# Engineering a nanobody against a Streptomyces cellulose-binding protein

The target was a cellulose-binding protein from Streptomyces, or possibly one domain of it: MSADTYRSYTPSERRQRARAVFGGVRQAVADAETKRYEKTIDRIDAAAEERGARELASMRRQLDTSRDAVAAAKTALRTADRSGRDAAKRSLRTAEDSLRRTERAARKLGL

The starting nanobody, numbered sequentially rather than by an antibody scheme, was: DVQLQASGGGSVQAGGSLRLSCVASQNPSSFPMLGWYRQVPGSQRERVALIIGDNLFYAGSVEGRFTISRDNAKNSIYLQMNNLKPEDSAVYYCRAITDLTYWGQGTQVTVSS

The predicted pose of the binder on its target:
Amino acid sequence: MSADTYRSYTPSERRQRARAVFGGVRQAVADAETKRYEKTIDRIDAAAEERGARELASMRRQLDTSRDAVAAAKTALRTADRSGRDAAKRSLRTAEDSLRRTERAARKLGL
Amino acid sequence: DVQLQASGGGSVQAGGSLRLSCVASQNPSSFPMLGWYRQVPGSQRERVALIIGDNLFYAGSVEGRFTISRDNAKNSIYLQMNNLKPEDSAVYYCRAITDLTYWGQGTQVTVSS
């Protein structure tokens, strides 16, 4: 598994995982106990990986939507008459600002 | 961020020995859990050996034959495998658990009868 596997833990998962790690280090005296702690860690990691995958997919959709909005706003500006030109310019700036925010968020997820 | 590089696999005859190595990108002395796992195609990955804190644990099927160890000066974790049997054939993986979970890539062990 590559170092790029994204896992999105909730705060509760972070606490539960840490408790299982500390429990294993401090208290495990039998092989059966170690399996219980590992099972907890594995379950949390799997849930976090699944959540991470959903977050990445959602971000990719948001990027696509934001890019489409900019393209549509550019077309609208290109075809605007004199009376609609200023509104089309504002709409384009709004779409571009939204795309920049989405791109910034995507970079935080490694996209 | 921790990277793990496993090596040392190969083909041996039953009764033979192999030593697997796993080099970590940083000193593993403070890692809470370190282990070796193996997987045969079509089955779930199973734990072979585990270091938790100062304690060592082994699967029953390998106890007395395999030894896990750590050399912090070399950033390495080892699995010494003695008296190998055909059922030990598998892809072996090293794993580190810290505030995150890291896996090395696998190394193939093949034991002929």
């Amino acid at each position: 598994m590559s170092a790029d596997t994204y896992r999105s833990y909730t705060p509760s998962e972070r606490r539960q995982r840490a408790r299982a790690v500390f429990g294993g280090v401090r208290q495990a005296v039998a092989d059966a106990e170690t399996k219980r702690y590992e099972k907890t860690i594995d379950r949390i990691d799997a849930a976090a990986e699944e959540r991470g995958a959903r977050e990445l997919a959602s971000m990719r959709r948001q990027l696509d939507t934001s890019r489409d909005a900019v393209a549509a706003a550019k077309t609208a500006l290109r075809t605007a008459d004199r009376s609609g030109r200023d509104a089309a310019k504002r709409s384009l700036r709004t779409a571009e600002d939204s795309l920049r925010r989405t791109e910034r968020a995507a970079r935080k997820l490694g996209l | 961020d921790v990277q793990l590089q496993a090596s040392g696999g190969g083909s041996v005859q039953a009764g033979g020995s192999l030593r697997l190595s796993c080099v970590a990108s940083q000193n593993p002395s403070s890692f809470p859990m370190l282990g070796w796992y193996r997987q045969v195609p079509g089955s779930q990955r199973e734990r072979v050996a585990l270091i938790i804190g100062d304690n060592l644990f082994y699967a029953g099927s390998v106890e007395g034959r395999f030894t896990i160890s750590r050399d912090n000066a070399k950033n390495s974790i080892y699995l010494q495998m003695n008296n190998l049997k055909p059922e030990d054939s598998a892809v072996y993986y090293c794993r580190a658990i810290t505030d995150l979970t890291y896996w090395g890539q696998g190394t193939q062990v093949t034991v002929s009868s």

All structures and outcomes came from comparing computed models of the complex, and none was measured.

## The CDR2 surface and the CDR3 salt bridges

With L50T and I97M, the binder was expected to bind far less tightly. Binder L50 in CDR2 had rested against target T34, and I97 in CDR3 against target I41. The mutant could not be placed reliably on the target, and either altered nonpolar contact might have been responsible.

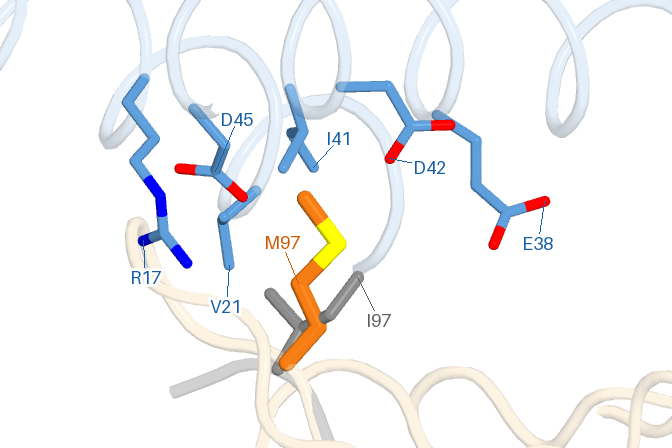
I97M is overlaid on the earlier pose near target V21 and I41, with the old side chain gray, the new one orange and target residues blue. Only one of the repeated predictions is pictured each time, with dashes for its possible hydrogen bonds; the text follows the consensus of the predictions, so the two can differ.

For I52V with R95K, the takeaway was that predicted binding deteriorated sharply. Binder I52 had touched target G24, V25 and T34, while R95 formed salt bridges with target E38 and D42. Valine is shorter than isoleucine, and lysine lacks arginine's broad guanidinium group, but no dependable pose emerged to show which mattered.

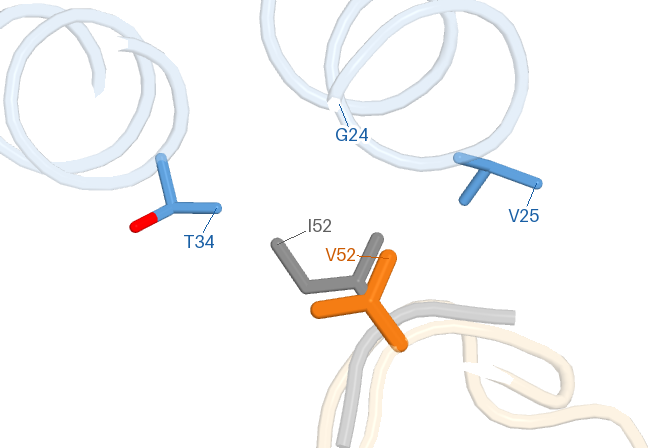
I52V is overlaid on the earlier pose beside target G24, V25 and T34.

All told, the R95N mutant was predicted to bind much more weakly. Its placement was uncertain, but a short, neutral asparagine could not reproduce the salt bridges to target E38 and D42, which probably explained the loss.

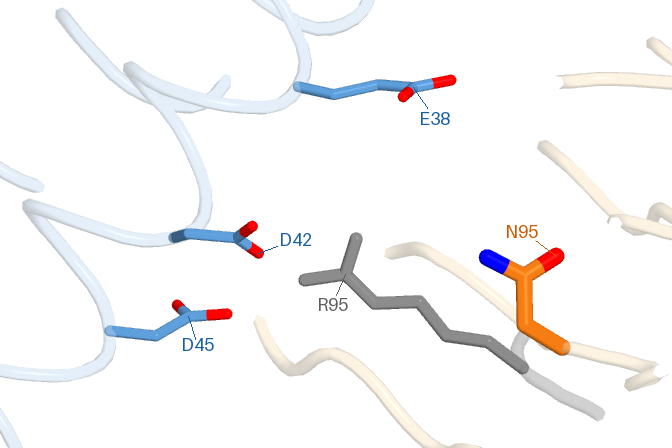
R95N is shown with target E38, D42 and D45.

Pairing I52V with F57P gave a predicted loss of affinity. The ring of binder F57 had covered target A28 through D31 and T34. Proline offers less surface and constrains the backbone, although the accompanying valine and an unresolved pose left the cause open.

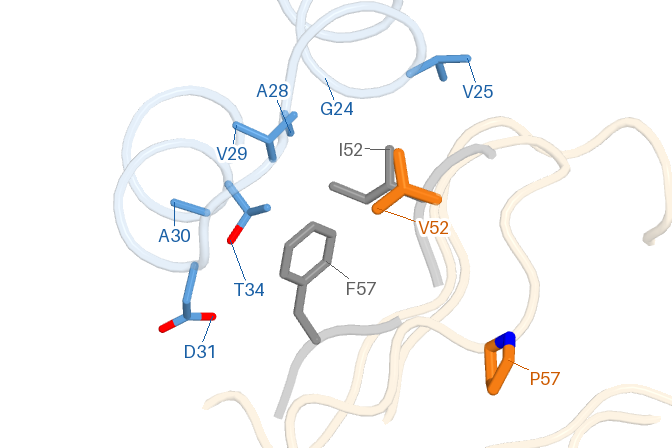
F57P and I52V are overlaid on the earlier pose near target V25, A28 and T34.

Relative to the working design, P32L with I52H greatly weakened the modelled association. Binder P32 in CDR1 had lain against target V21, and I52 against a largely nonpolar patch. No clear arrangement was found; a more flexible CDR1 or the polar histidine could each have contributed.

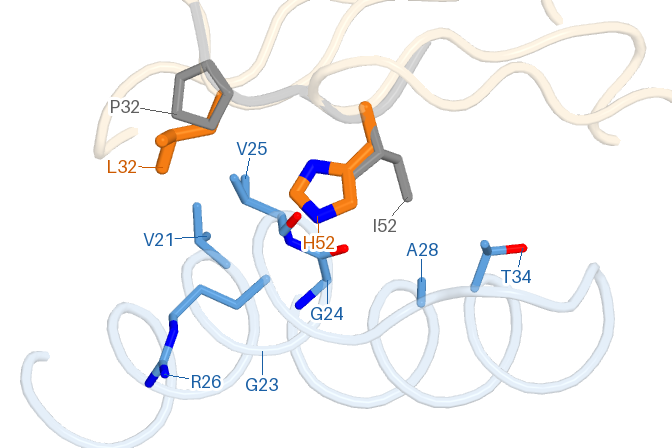
I52H and P32L are overlaid on the earlier pose near target V21, G24 and V25.

Following L50F and F57A, the target was expected to be bound less well. Binder F50 contacted target E38 where leucine had met T34, and A57 made no lasting contact. The new ring apparently did not make up for the one removed.

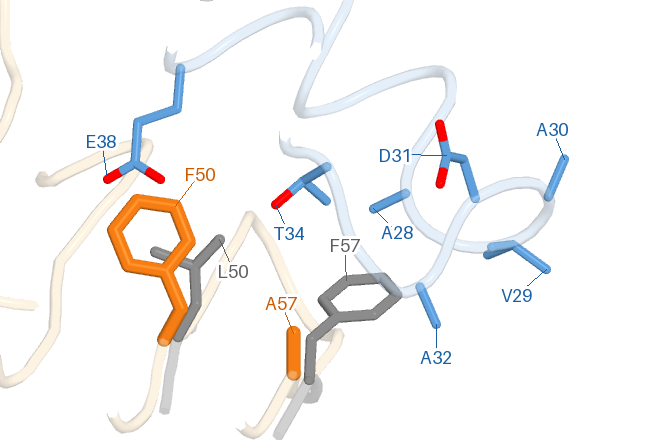
F57A and L50F are shown with target A28 through A32, T34 and E38.

With M33I and T98S, the binder was expected to hold the target far less tightly. Binder M33 had packed against target V21 and I41, and T98 had made a backbone hydrogen bond to target R17. Branched isoleucine might have fitted less well than flexible methionine, but there was no reliable pose to confirm this.

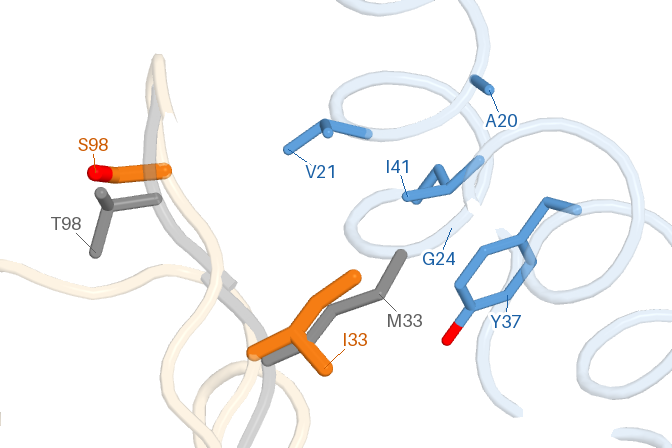
M33I and T98S are shown with target V21, Y37 and I41.

The result for R95S was a steep decline in predicted binding, with no settled pose. Like asparagine, serine lacks both the reach and the charge of arginine, reinforcing the inference that target E38 and D42 needed a long, positive partner.

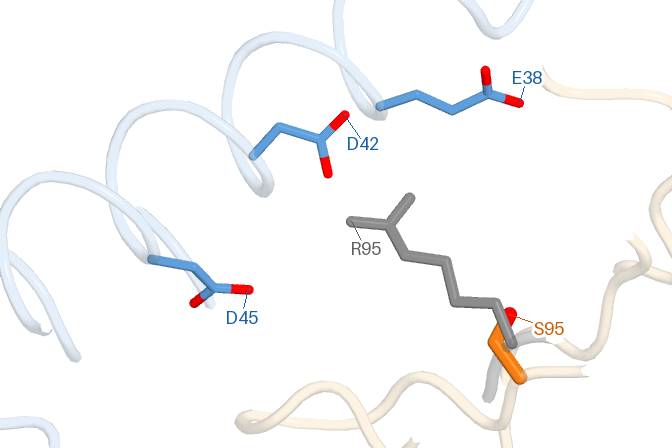
R95S is shown with target E38, D42 and D45.

Overall, the F57W mutant bound much more weakly in the prediction, and its position was poorly defined. Tryptophan kept an aromatic ring system but may have been too bulky for the surface that phenylalanine had covered along target A28 through D31.

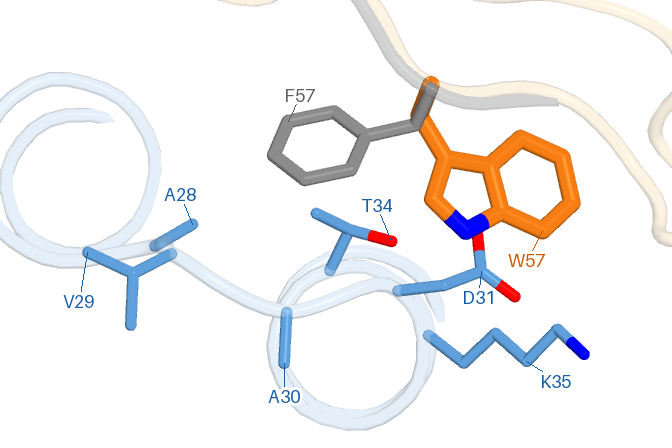
F57W is overlaid on the earlier pose near target A28 through D31 and T34.

## Backbone contacts of CDR2 and CDR3

For G53N with D99T, the predicted outcome was a large loss of affinity. Binder G53 had only grazed target V25, while D99 made backbone hydrogen bonds to target R14 and R17. Replacing glycine might have strained CDR2, and threonine might have shifted CDR3, but the mutant gave no trustworthy pose.

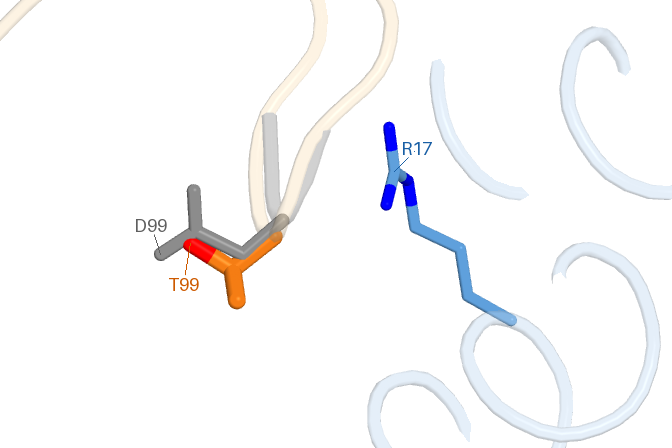
D99T is shown with target R17.

Compared with the working design, still the starting sequence, N55R with D99Y strengthened the predicted association. Binder N55 had hydrogen-bonded to the backbone of target A28; the longer R55 lay against A28 and bonded to the V29 backbone. Binder Y99 kept the backbone bond to target R17 but lost that to R14.

Elsewhere, binder M33 and I52 gained contacts with target G24 and A28, respectively, while binder Y37 lost its hydrogen bond to target E38, R47 its salt bridge to D31, and L50 its packing on T34. The interface seemed to have shifted, and neither change could be credited alone. Both entered the working design.

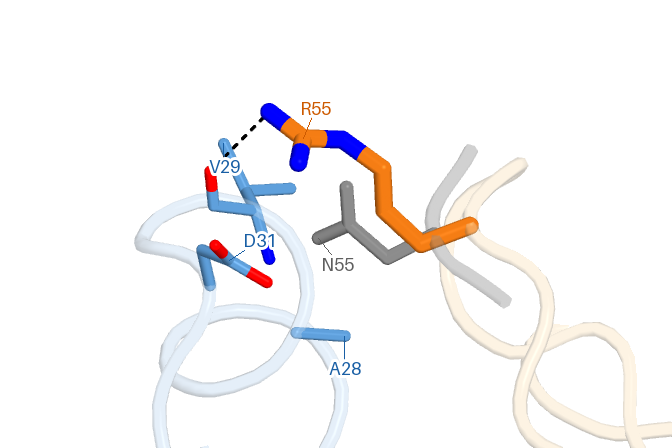
N55R is shown with target A28, V29 and D31.

After R55Y and F57Q, the target was predicted to be held less well than by the new working design. Binder Y55 touched target A28 and V29 but lacked arginine's backbone bond. Q57 traded packing on target A28 for contact with T34 and hydrogen bonds to T34 and the A32 backbone. These polar contacts may not have repaid the cost of displacing water.

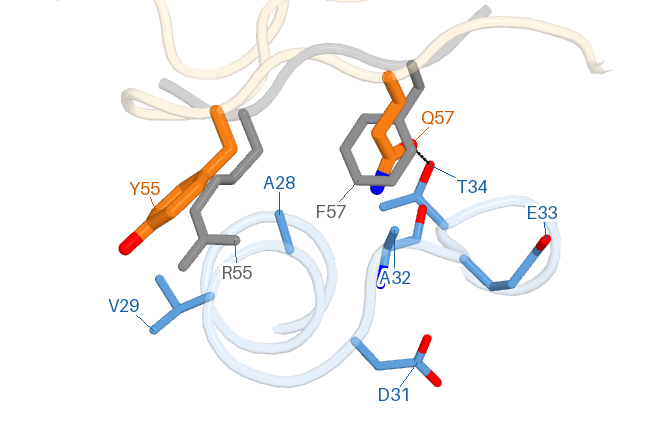
F57Q and R55Y are shown with target A28, V29, A32 and T34.

## Around binder positions 52 and 98

With I52Y alone, binding was expected to be far less tight. Isoleucine had nestled against target V25, A28 and T34. The mutant had no convincing placement, suggesting that the larger ring was not accommodated in this sequence context.

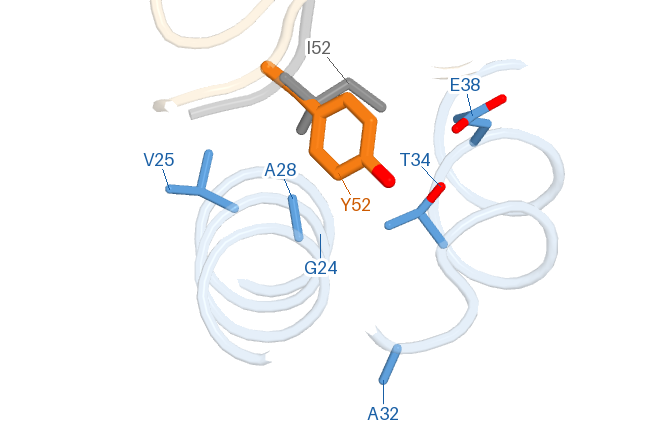
I52Y is overlaid on the earlier pose near target V25, A28 and T34.

The verdict on I52W with R95T was that computed binding deteriorated greatly, leaving the pose undetermined. Threonine could not keep the salt bridge from binder R95 to target D42. Given the earlier losses at position 95, this mutant revealed little about tryptophan itself.

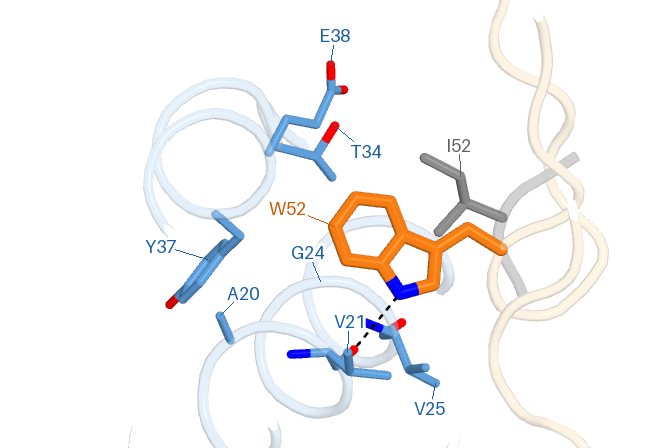
I52W is shown with target V21, V25, T34 and Y37.

Taken together, I97P and T98L were predicted to make binding much weaker. Binder I97 had contacted target I41, next to the backbone bond from T98 to target R17. No reliable model of the complex resulted, but proline or the bulkier leucine could have distorted this stretch of CDR3.

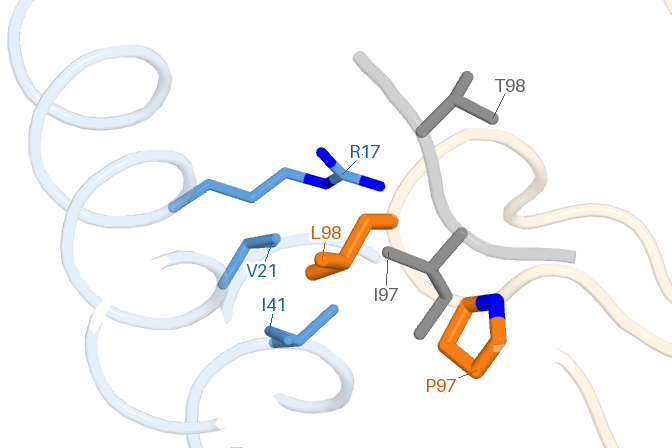
T98L and I97P are overlaid on the earlier pose near target R17, V21 and I41.

Combining I52Y with T98S gave a predicted gain of affinity. Where isoleucine had offered only packing, binder Y52 hydrogen-bonded to the backbone of target A20, V21 and G24, and lay against V21, G24, V25, V29, T34 and Y37 of the target. Binder S98 retained the backbone bond to target R17, and binder Y37 regained its hydrogen bond to target E38.

Because I52Y alone had fared badly in the same background, the tyrosine evidently depended on T98S. The smaller serine may have let CDR3 adjust so that the ring could settle, although its unchanged contact did not show how. Both changes were carried forward.

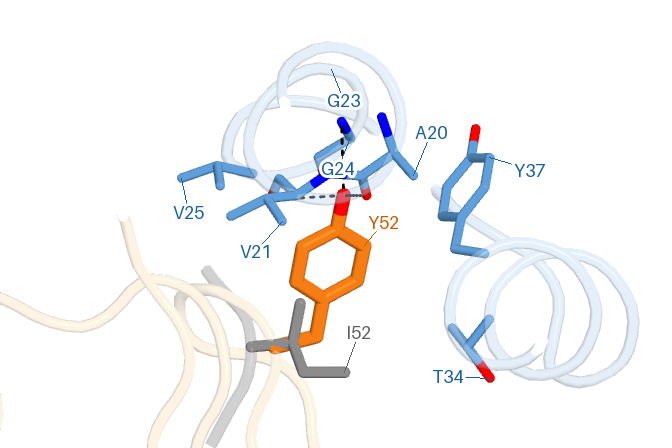
I52Y is shown with target A20, V21, G24, V25 and Y37.

## The CDR2 turn and the flank of CDR3

Against this working design, R55V greatly weakened the modelled association. Arginine had touched target A28, and valine touched both A28 and V29, so the local contacts did not explain the drop. Farther away, binder I97 lost contact with target V21, and binder R47 replaced binder Y37 in packing against target E38, hinting at a wider shift.

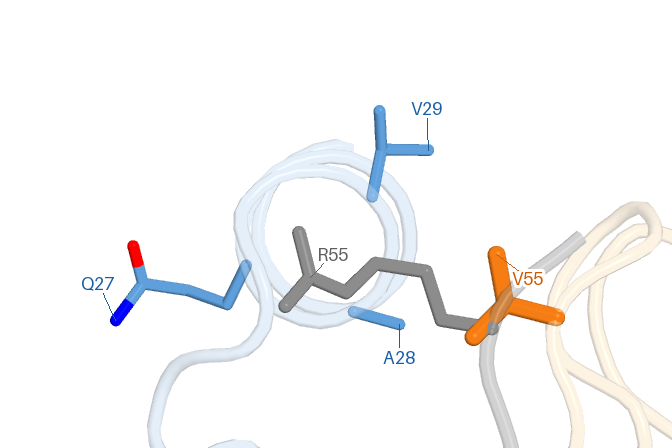
R55V is shown with target Q27, A28 and V29.

Following Y102N, the target was expected to be bound far less well, and the pose became uncertain. Binder Y102 had made no persistent target contact, so no lost interaction accounted for this. Its ring may instead have supported the shape of CDR3.

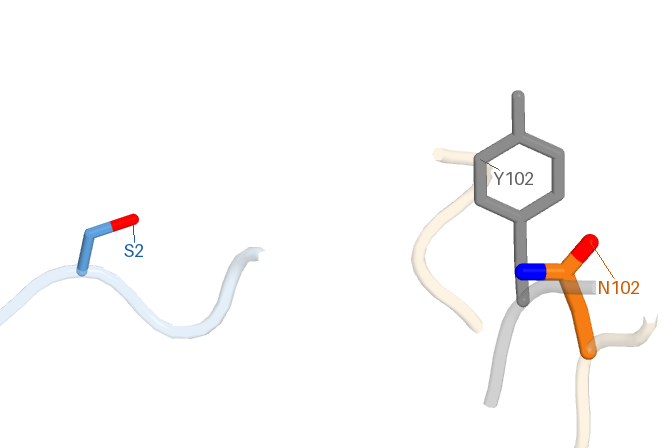
Y102N is shown with target S2.

With L100G, the binder was expected to bind more tightly. Glycine kept leucine's backbone bond to target R17, and the differences appeared in CDR2. Binder Y52 and R55 each gained a hydrogen bond to the backbone of target V25, while Y52 gave up its bond to A20 and its packing against V21 and T34. A more flexible CDR3 may have allowed the binder to reseat itself. The change was kept.

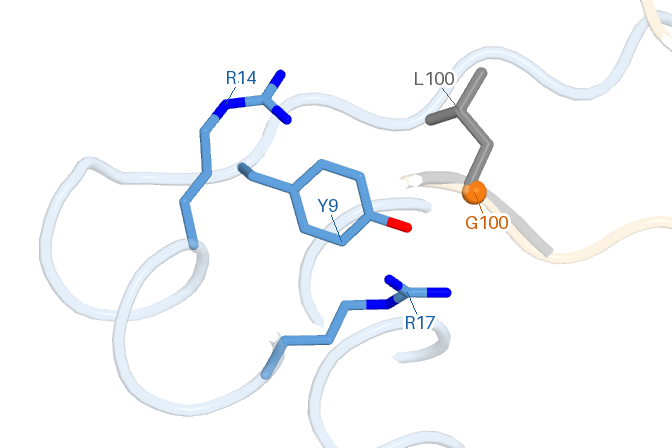
L100G is shown with target Y9, R14 and R17.

## The whole interface

The best design carried I52Y, N55R, T98S, D99Y and L100G, and was predicted to bind far better than the start, with a confidently modelled interface. Its sequence was: DVQLQASGGGSVQAGGSLRLSCVASQNPSSFPMLGWYRQVPGSQRERVALIYGDRLFYAGSVEGRFTISRDNAKNSIYLQMNNLKPEDSAVYYCRAISYGTYWGQGTQVTVSS

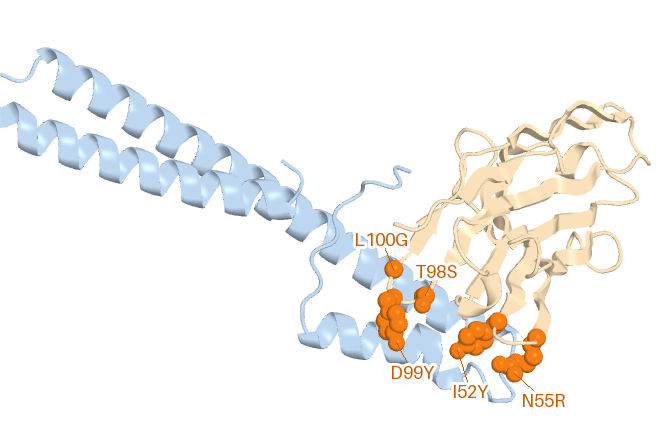
The final complex is shown with the target pale blue, the binder pale orange and the side chains that differ from the start as orange spheres.

The predictions favored a binder that met the target's acidic residues with arginine. Binder R95 paired with target E38 and D42, and every mutant replacing it fared much worse. Framework R47, never varied, paired with target D31 and E38. Nonpolar binder residues P32, M33 and I97 covered target V21, F22, Y37 and I41.

In CDR2, the predictions favored side chains able to hydrogen-bond to the target backbone between V21 and Q27: arginine at 55, and tyrosine at 52 provided that serine occupied 98. Binder L50 and F57 supplied packing around target T34, and no mutant altering either helped. In CDR3, binder S98, Y99 and G100 held target R17 through backbone bonds, with small side chains preferred at 98 and 100 in this context, while T101 linked target R7, R17 and D45.

The models argued against removing the charge at binder position 95, enlarging F57 to tryptophan, shortening R55 to valine or exchanging Y102 for asparagine. Proline at 57 or 97 also looked unfavorable, though each was tried only alongside another change.